# Minibinder design against a GrpB family protein from Burkholderiales

Target sequence: MPTLHEAADYQPLLRQKFEQVRHRLLARWPTARIEHIGASSLPGAVSKGDLDVLMLVAPKDLEAVRMVLVDDGYTEKTDTLRTSMLCMLEAHDHAVQLVAAGSRHERDFLTFRDRLRADPHRVAEYNALKRQHAGASDADYRAAKAAFIQLVLR

Starting binder: RRRRRRRSRRRRRSRRIRRLMRRIIRRISSSGADSRSEKRRRLQKLAKQFGLDDEKYYVLYLIAFNIRF

Here is the predicted structure of the unmutated complex.
């Protein structure tokens, strides 16, 4: 289990880095929507310190954008969810969730983030879940996470 | 008093759902070298076997395929 960092220790730097990534992506794709997601986008959330970026593009453009990102040095993940409307790509210091605008994936990512941003008690529950499963089996952690996500998204 | 009973019933139902999701995830994880299509079919079969509705199946699908929220 990677080390969990307190929000104050990691989030200010990641907010700055997010803006740098956002400006760079918008310079190339001015009509894209670029959103900060993941634990670093949730005030008070503990995390291993990853920066996650949601990049929303028209469905017809997703494959072309993916190919340009790969040419720019991103690596397409092969061990995360991949659909015709969702592709995760990694750089050395952040990940991009490349998602078709209007898709269920967009709704899932933004609903999860926005509901947690609006509910500090839910963030505290998510932190407790992560801390409680620091030594637990992967299946136990994933099941607890699935139940929590189902509760937040319903 | 009615609100207290409703909260207690929700907590019990949530624990049951969590245990069920854990059983399904363990079965899917233990099957080894399944293709993505086989894994999805197996997950759908198990969700149906355990009586999970479409919403709970969908969240299990996201987690089983390692969506990164």
């Amino acid at each position: 289990m990677p080390t969990l960092h307190e929000a104050a220790d990691y989030q200010p730097l990641l907010r700055q880095k997010f803006e740098q990534v956002r400006h760079r992506l918008l310079a190339r794709w001015p009509t894209a929507r670029i959103e900060h997601i993941g634990a670093s986008s949730l005030p008070g959330a503990v995390s291993k310190g990853d920066l996650d970026v949601l990049m929303l593009v028209a469905p017809k453009d997703l494959e072309a954008v993916r190919m340009v990102l790969v040419d720019d040095g991103y690596t397409e993940k092969t061990d995360t969810l991949r659909t015709s409307m969702l592709c995760m790509l990694e750089a050395h210091d952040h990940a991009v969730q490349l998602v078709a605008a209007g898709s269920r994936h967009e709704r899932d990512f933004l609903t999860f983030r926005d509901r947690l941003r609006a509910d500090p008690h839910r963030v505290a529950e998510y932190n407790a879940l992560k801390r409680q499963h620091a030594g637990a089996s992967d299946a136990d952690y994933r099941a607890a996470k699935a139940a929590f996500i189902q509760l937040v998204l319903r | 008093r009615r609100r207290r009973r409703r909260r207690s019933r929700r907590r019990r139902r949530s624990r049951r759902i969590r245990r069920l999701m854990r059983r399904i995830i363990r079965r899917i994880s233990s099957s080894g070298a399944d293709s993505r299509s086989e894994k999805r079919r197996r997950l759908q079969k198990l969700a149906k076997q355990f009586g999970l509705d479409d919403e709970k199946y969908y969240v299990l699908y996201l987690i089983a395929f390692n969506i990164r929220f």

All structures and binding effects described here come from computational prediction, not from laboratory measurement.

## Helix 3 and the C-terminal tail

Computed for I63V in round 1: tighter binding to the target. In binder helix 3, Ile63 packs against target Arg142, Ala146 and Ile149. Valine keeps Arg142 and Ala146 but gives up Ile149 and, in this model, a backbone hydrogen bond to Arg142. The shorter side chain may let the helix sit more comfortably, though the contacts do not establish this. The variant becomes the parent.

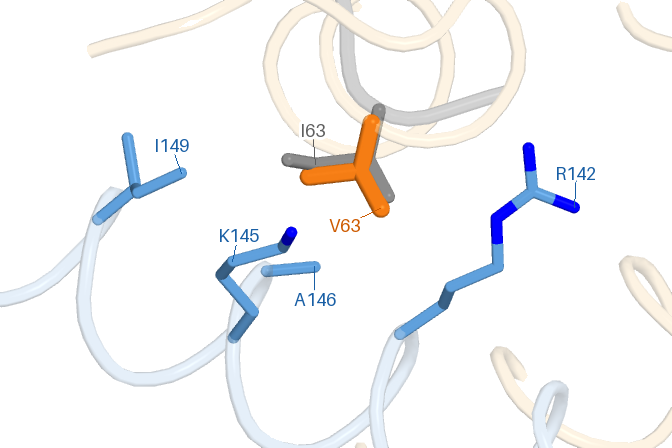
I63V beside target Arg142, Ala146 and Ile149, with the old side chain gray, the new one orange and target residues blue. Here and below, any dashes link polar atoms that lie close in one sampled model; a bond that most other predictions lack is treated as absent in the text.

Under the R18L/Y61F/F65M/F69V variant of round 2, interaction with the target is predicted to be strongly disfavoured. In the parent, Arg18 rests on target Ala143 and Ala144, Tyr61 and Phe65 on Leu81, and Phe69 among Asp108, Phe109, Phe112 and Ile149. The variant cannot be placed reliably on the target. Valine might underfill that largely hydrophobic pocket, but no single replacement can be blamed. The parent stays.

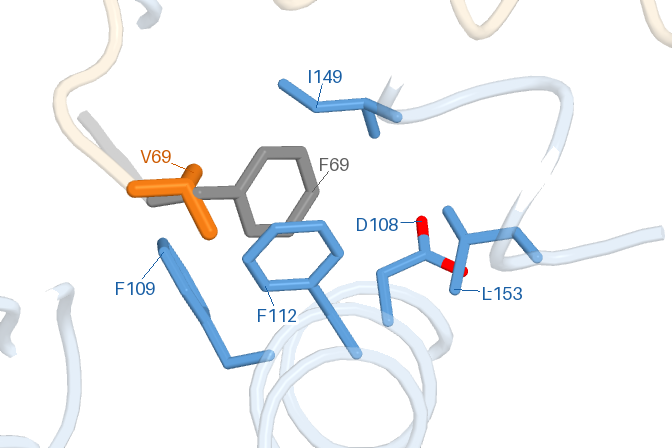
F69V with target Asp108, Phe109, Phe112 and Ile149.

Relative to the parent, A64W in round 3 is predicted to weaken the association. The backbone of binder Ala64 hydrogen-bonds to target Arg142, whereas tryptophan only packs against it. The bulky ring probably fits this spot poorly, and it is not kept.

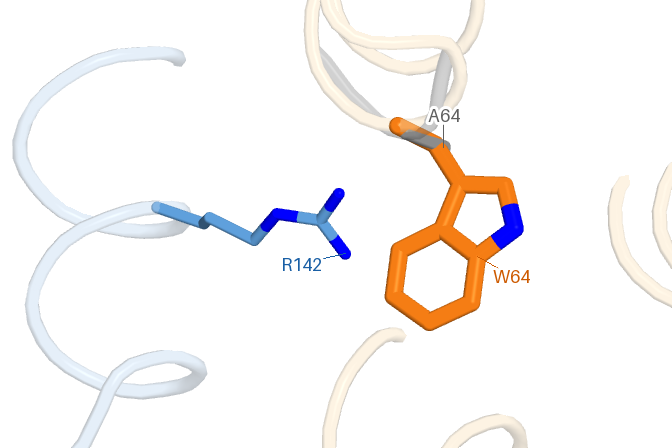
A64W beside target Arg142.

Computed for R26N/F69Y in round 4: much weaker binding. Binder Arg26, in helix 1, forms a salt bridge with target Asp140 and packs on Ala139, while asparagine merely grazes Ala139. Tyr69 keeps the neighbours of Phe69 but brings a hydroxyl into mostly nonpolar surroundings. Either the lost charge pair or that hydroxyl could be responsible, and both replacements are dropped.

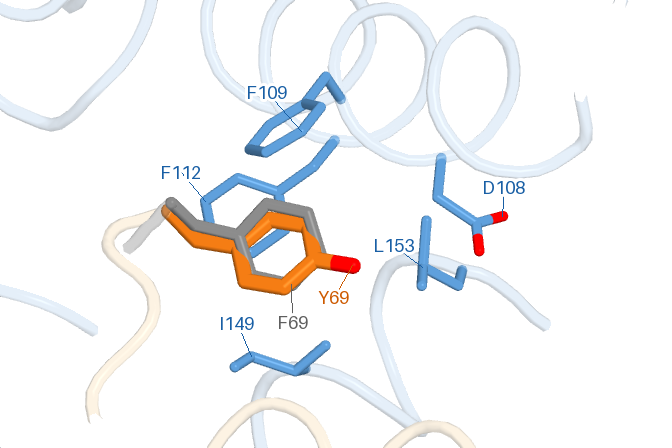
F69Y among target Asp108, Phe109, Phe112 and Ile149.

Under R22H/V59F/Y61V/F65Q in round 5, interaction is expected to be heavily disfavoured. The parent pairs Arg22 with target Asp140, fits Val59 against Ala146, Ile149 and Gln150, and covers Leu81 with Tyr61 and Phe65. The variant yields no trustworthy bound arrangement. A broken salt bridge, crowding at position 59 and reduced cover for Leu81 are all possible causes. The parent is retained.

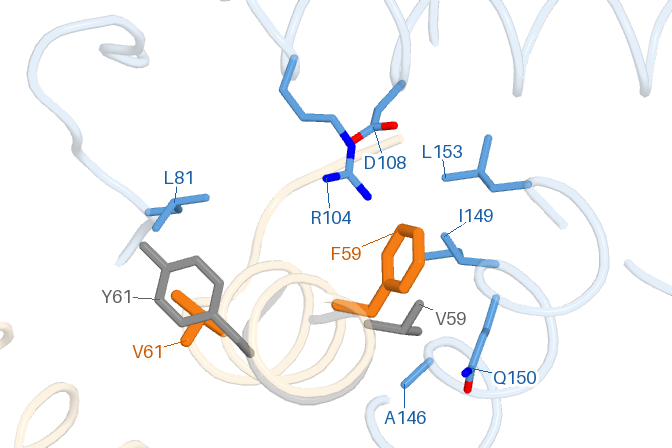
V59F/Y61V near target Leu81, Ala146, Ile149 and Gln150.

## Helix 1 and its helix 3 neighbours

Relative to the parent, R2S in round 6 leaves the predicted association essentially unaltered. Neither arginine nor serine at the start of binder helix 1 makes lasting contact with the target, and the replacement is not adopted.

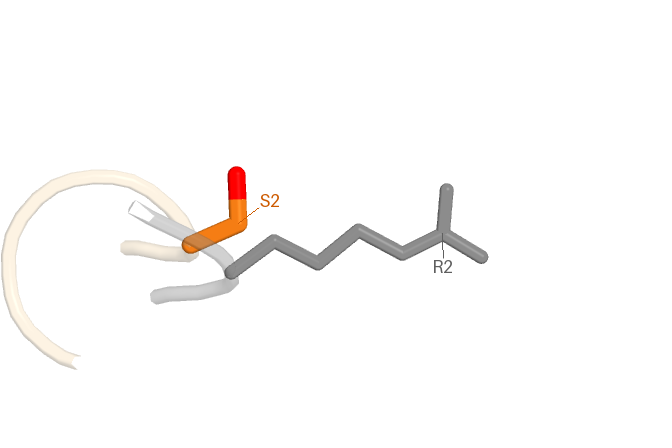
R2S, with no target residue near enough to draw.

Computed for I17L/M21Y in round 7: tighter binding. Binder Ile17 has no stable partner, and Met21 only brushes target Ala143 and Ala146. Now Leu17 packs on Ala147 and Gln150, and Tyr21 lies across Ala143, Ala146 and Ala147. Alanines leave a flat helical face that an aromatic ring can plausibly cover well. Salt bridges also appear from binder Arg10 to target Glu125 and from binder Glu55 to target Arg104. The pair shares the credit and enters the parent.

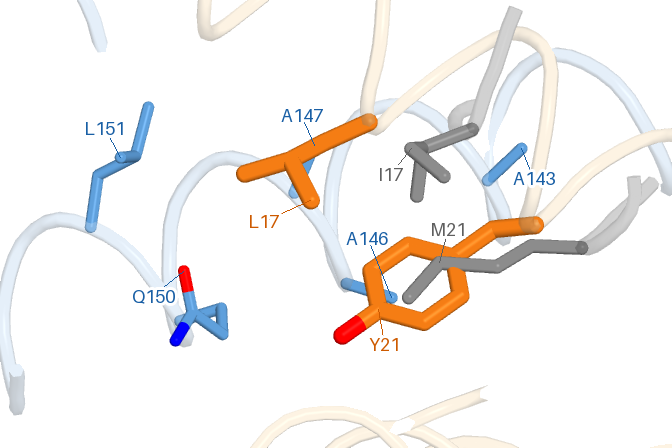
I17L/M21Y against target Ala143, Ala146, Ala147 and Gln150.

Under R2S, tried on this new parent in round 8, interaction is again predicted to be largely unaffected. Binder position 2 still has no lasting partner, and the parent stands.

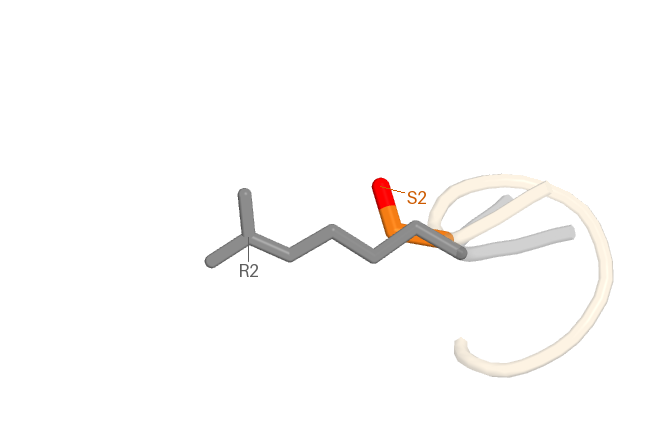
R2S, with no target residue within drawing range.

Relative to the parent, R2S/S14Y/R18S/F65Q in round 9 is predicted to strengthen the association. Binder Ser14 scarcely reaches the target, but Tyr14 packs against Leu129, Ala144, Ala147 and Phe148. Ser18 gives up most of the packing that Arg18 has on Ala143 and Ala144, and Ser2 stays clear of the interface. Gln65, like phenylalanine, packs on target Leu81 and keeps the hydrogen bond between their backbones, so this replacement alone is unlikely to explain round 5.

The tyrosine's new hydrophobic contacts are the likeliest source of the gain, perhaps with Ser18 making room a turn away, but it is not tested alone. All four replacements are carried forward.

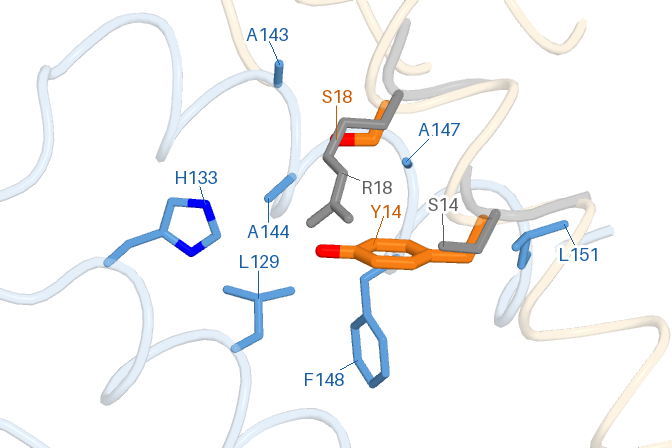
S14Y/R18S near target Leu129, Ala143, Ala144, Ala147 and Phe148.

Computed for K56E in round 10: essentially unaltered binding. Lysine and glutamate at this position in binder helix 3 both pack on target Gln150, which suggests that the contact depends little on charge. The parent keeps Lys56.

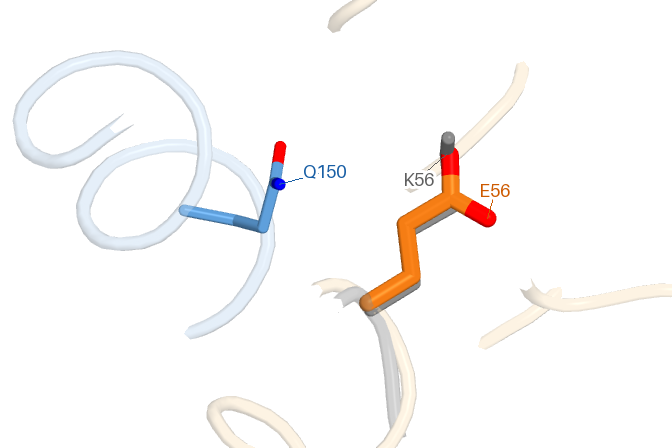
K56E beside target Gln150.

Under Y14N/S18P in round 11, interaction is predicted to be disfavoured. Binder Asn14 loses the tyrosine's packing on target Leu129, Ala144, Ala147 and Phe148, and only skims Arg154. Pro18 packs on Ala147 but may distort helix 1, whose Arg7 and Arg10 lose their packing on target His121 and Arg122. The result supports a role for the ring at position 14, although the proline could also contribute. Neither replacement is kept.

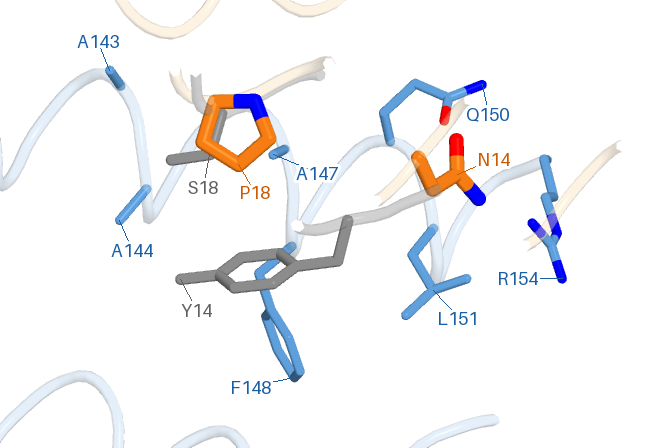
Y14N/S18P near target Ala144, Ala147, Phe148 and Arg154.

Relative to the parent, R10A/R13Y in round 12 makes little difference to the predicted association. Ala10 forfeits the salt bridge to target Glu125 but removes a positive charge near target Arg122. Tyr13 removes another near Arg154, keeps the packing on Leu151 and Arg154, and adds a hydrogen bond to Gln150. Gains and losses may cancel, and the parent is unchanged.

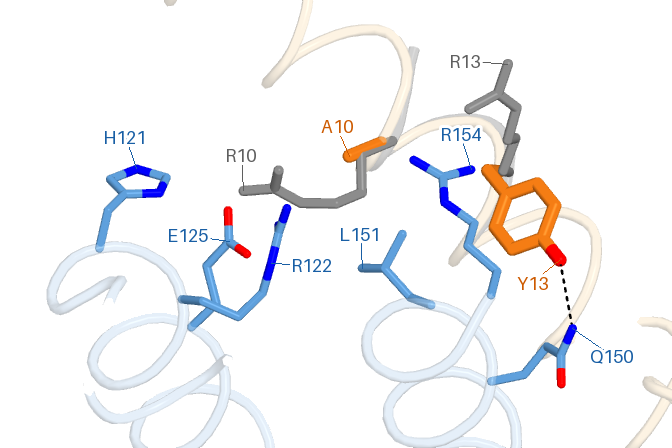
R10A/R13Y with target Arg122, Glu125, Gln150, Leu151 and Arg154.

## Interface margins and loops

Computed for E55D in round 13: about the same binding. Binder Glu55 only grazes target Gln150 in the current parent, while Asp55 forms a salt bridge with target Arg104. Such a pair may add little if it is exposed to water. It is not adopted.

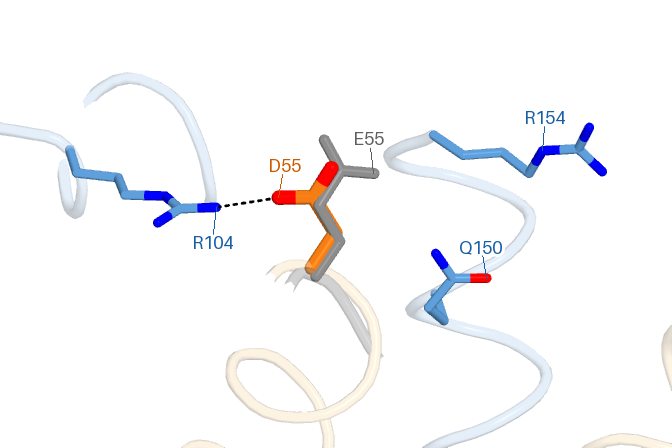
E55D near target Arg104 and Gln150.

Under A33L in round 14, interaction is expected to be practically unaffected. This binder loop position makes no sustained target contact with either side chain, so the added hydrophobic surface has nothing to cover there. Ala33 stays.

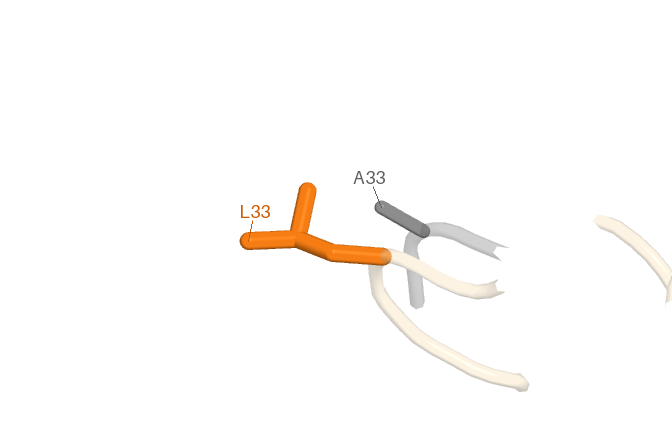
A33L, with no target residue close enough to show.

Relative to the parent, R3T/A64S in round 15 does not appreciably alter the predicted association. Binder position 3 remains out of contact. Ser64 loses the backbone hydrogen bond and only brushes target Arg142, which suggests that the penalty for tryptophan in round 3 owes more to bulk than to that bond. Neither replacement is carried forward.

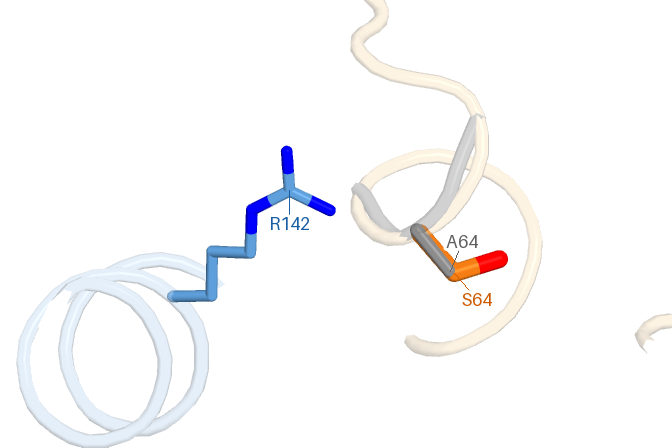
A64S beside target Arg142.

Computed for R4I/I67V in round 16: little change in binding. Binder position 4 has no stable partner before or after. In the tail, Val67 packs on target Leu81 and Phe109 as isoleucine does, while binder Phe69 trades Phe109 for Leu153. The site appears to accept either branched side chain, and the parent stays.

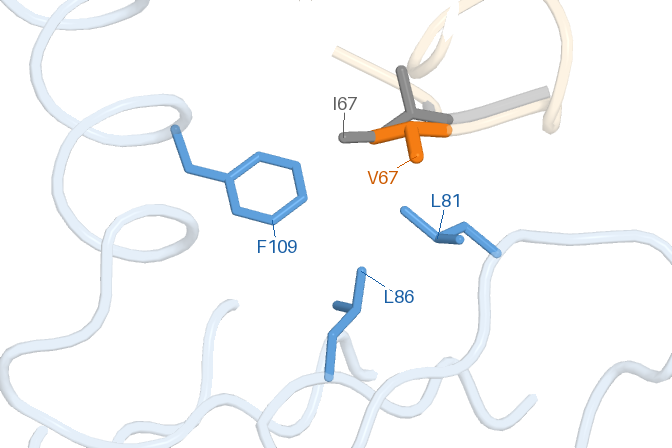
I67V with target Leu81 and Phe109.

## The resulting complex

The best design is the one from round 9, carrying R2S/S14Y/I17L/R18S/M21Y/I63V/F65Q. It is predicted to bind far better than the starting binder, and its interface is modelled with confidence.

Final binder: RSRRRRRSRRRRRYRRLSRLYRRIIRRISSSGADSRSEKRRRLQKLAKQFGLDDEKYYVLYLVAQNIRF

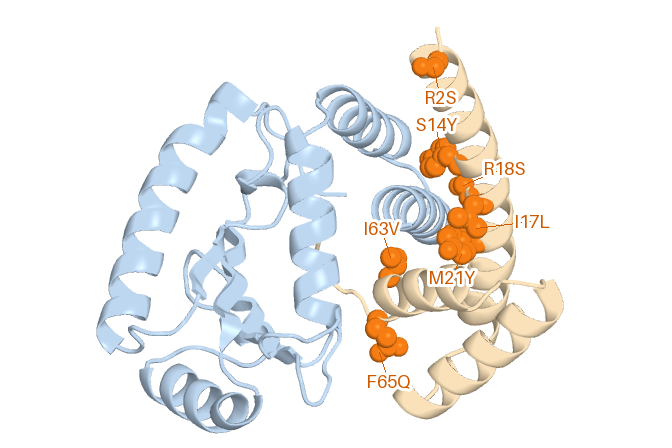
The whole final complex, with the target pale blue, the binder pale orange and side chains that differ from the start as orange spheres.

## What the target wants from a binder

The predictions favour broad hydrophobic cover of the target's alanine-rich helix. Binder Tyr14 reaches Leu129, Ala144, Ala147 and Phe148, while Leu17, Tyr21 and Ile25 continue along that helix toward Ala139. The evidence for positions 14, 17 and 21 comes from combined replacements. Binder Arg22 and Arg26 both pair with target Asp140 and are best left positive, although neither is tested alone.

In helix 3, the models favour compact side chains: Val59 and Val63 against target Ala146, and alanine or serine at position 64 beside Arg142. Binder Tyr58 hydrogen-bonds to target Asp108, Tyr61 packs on Leu81, and position 65 bonds to the Leu81 backbone as either phenylalanine or glutamine. In the tail, isoleucine or valine suits position 67, Arg68 pairs with target Asp50 and Asp52, and Phe69 occupies the pocket lined by Phe109, Phe112 and Ile149.

The predictions argue against a bulky residue at binder position 64. With less certainty, they also discourage trading Tyr14 for a small polar residue, putting proline at 18, or replacing Arg22, Arg26, Val59, Tyr61 or Phe69, since these changes all appear in combinations predicted to bind less well. The replacements tried at positions 2 to 4, 33, 55 and 56 offer little computed gain by themselves.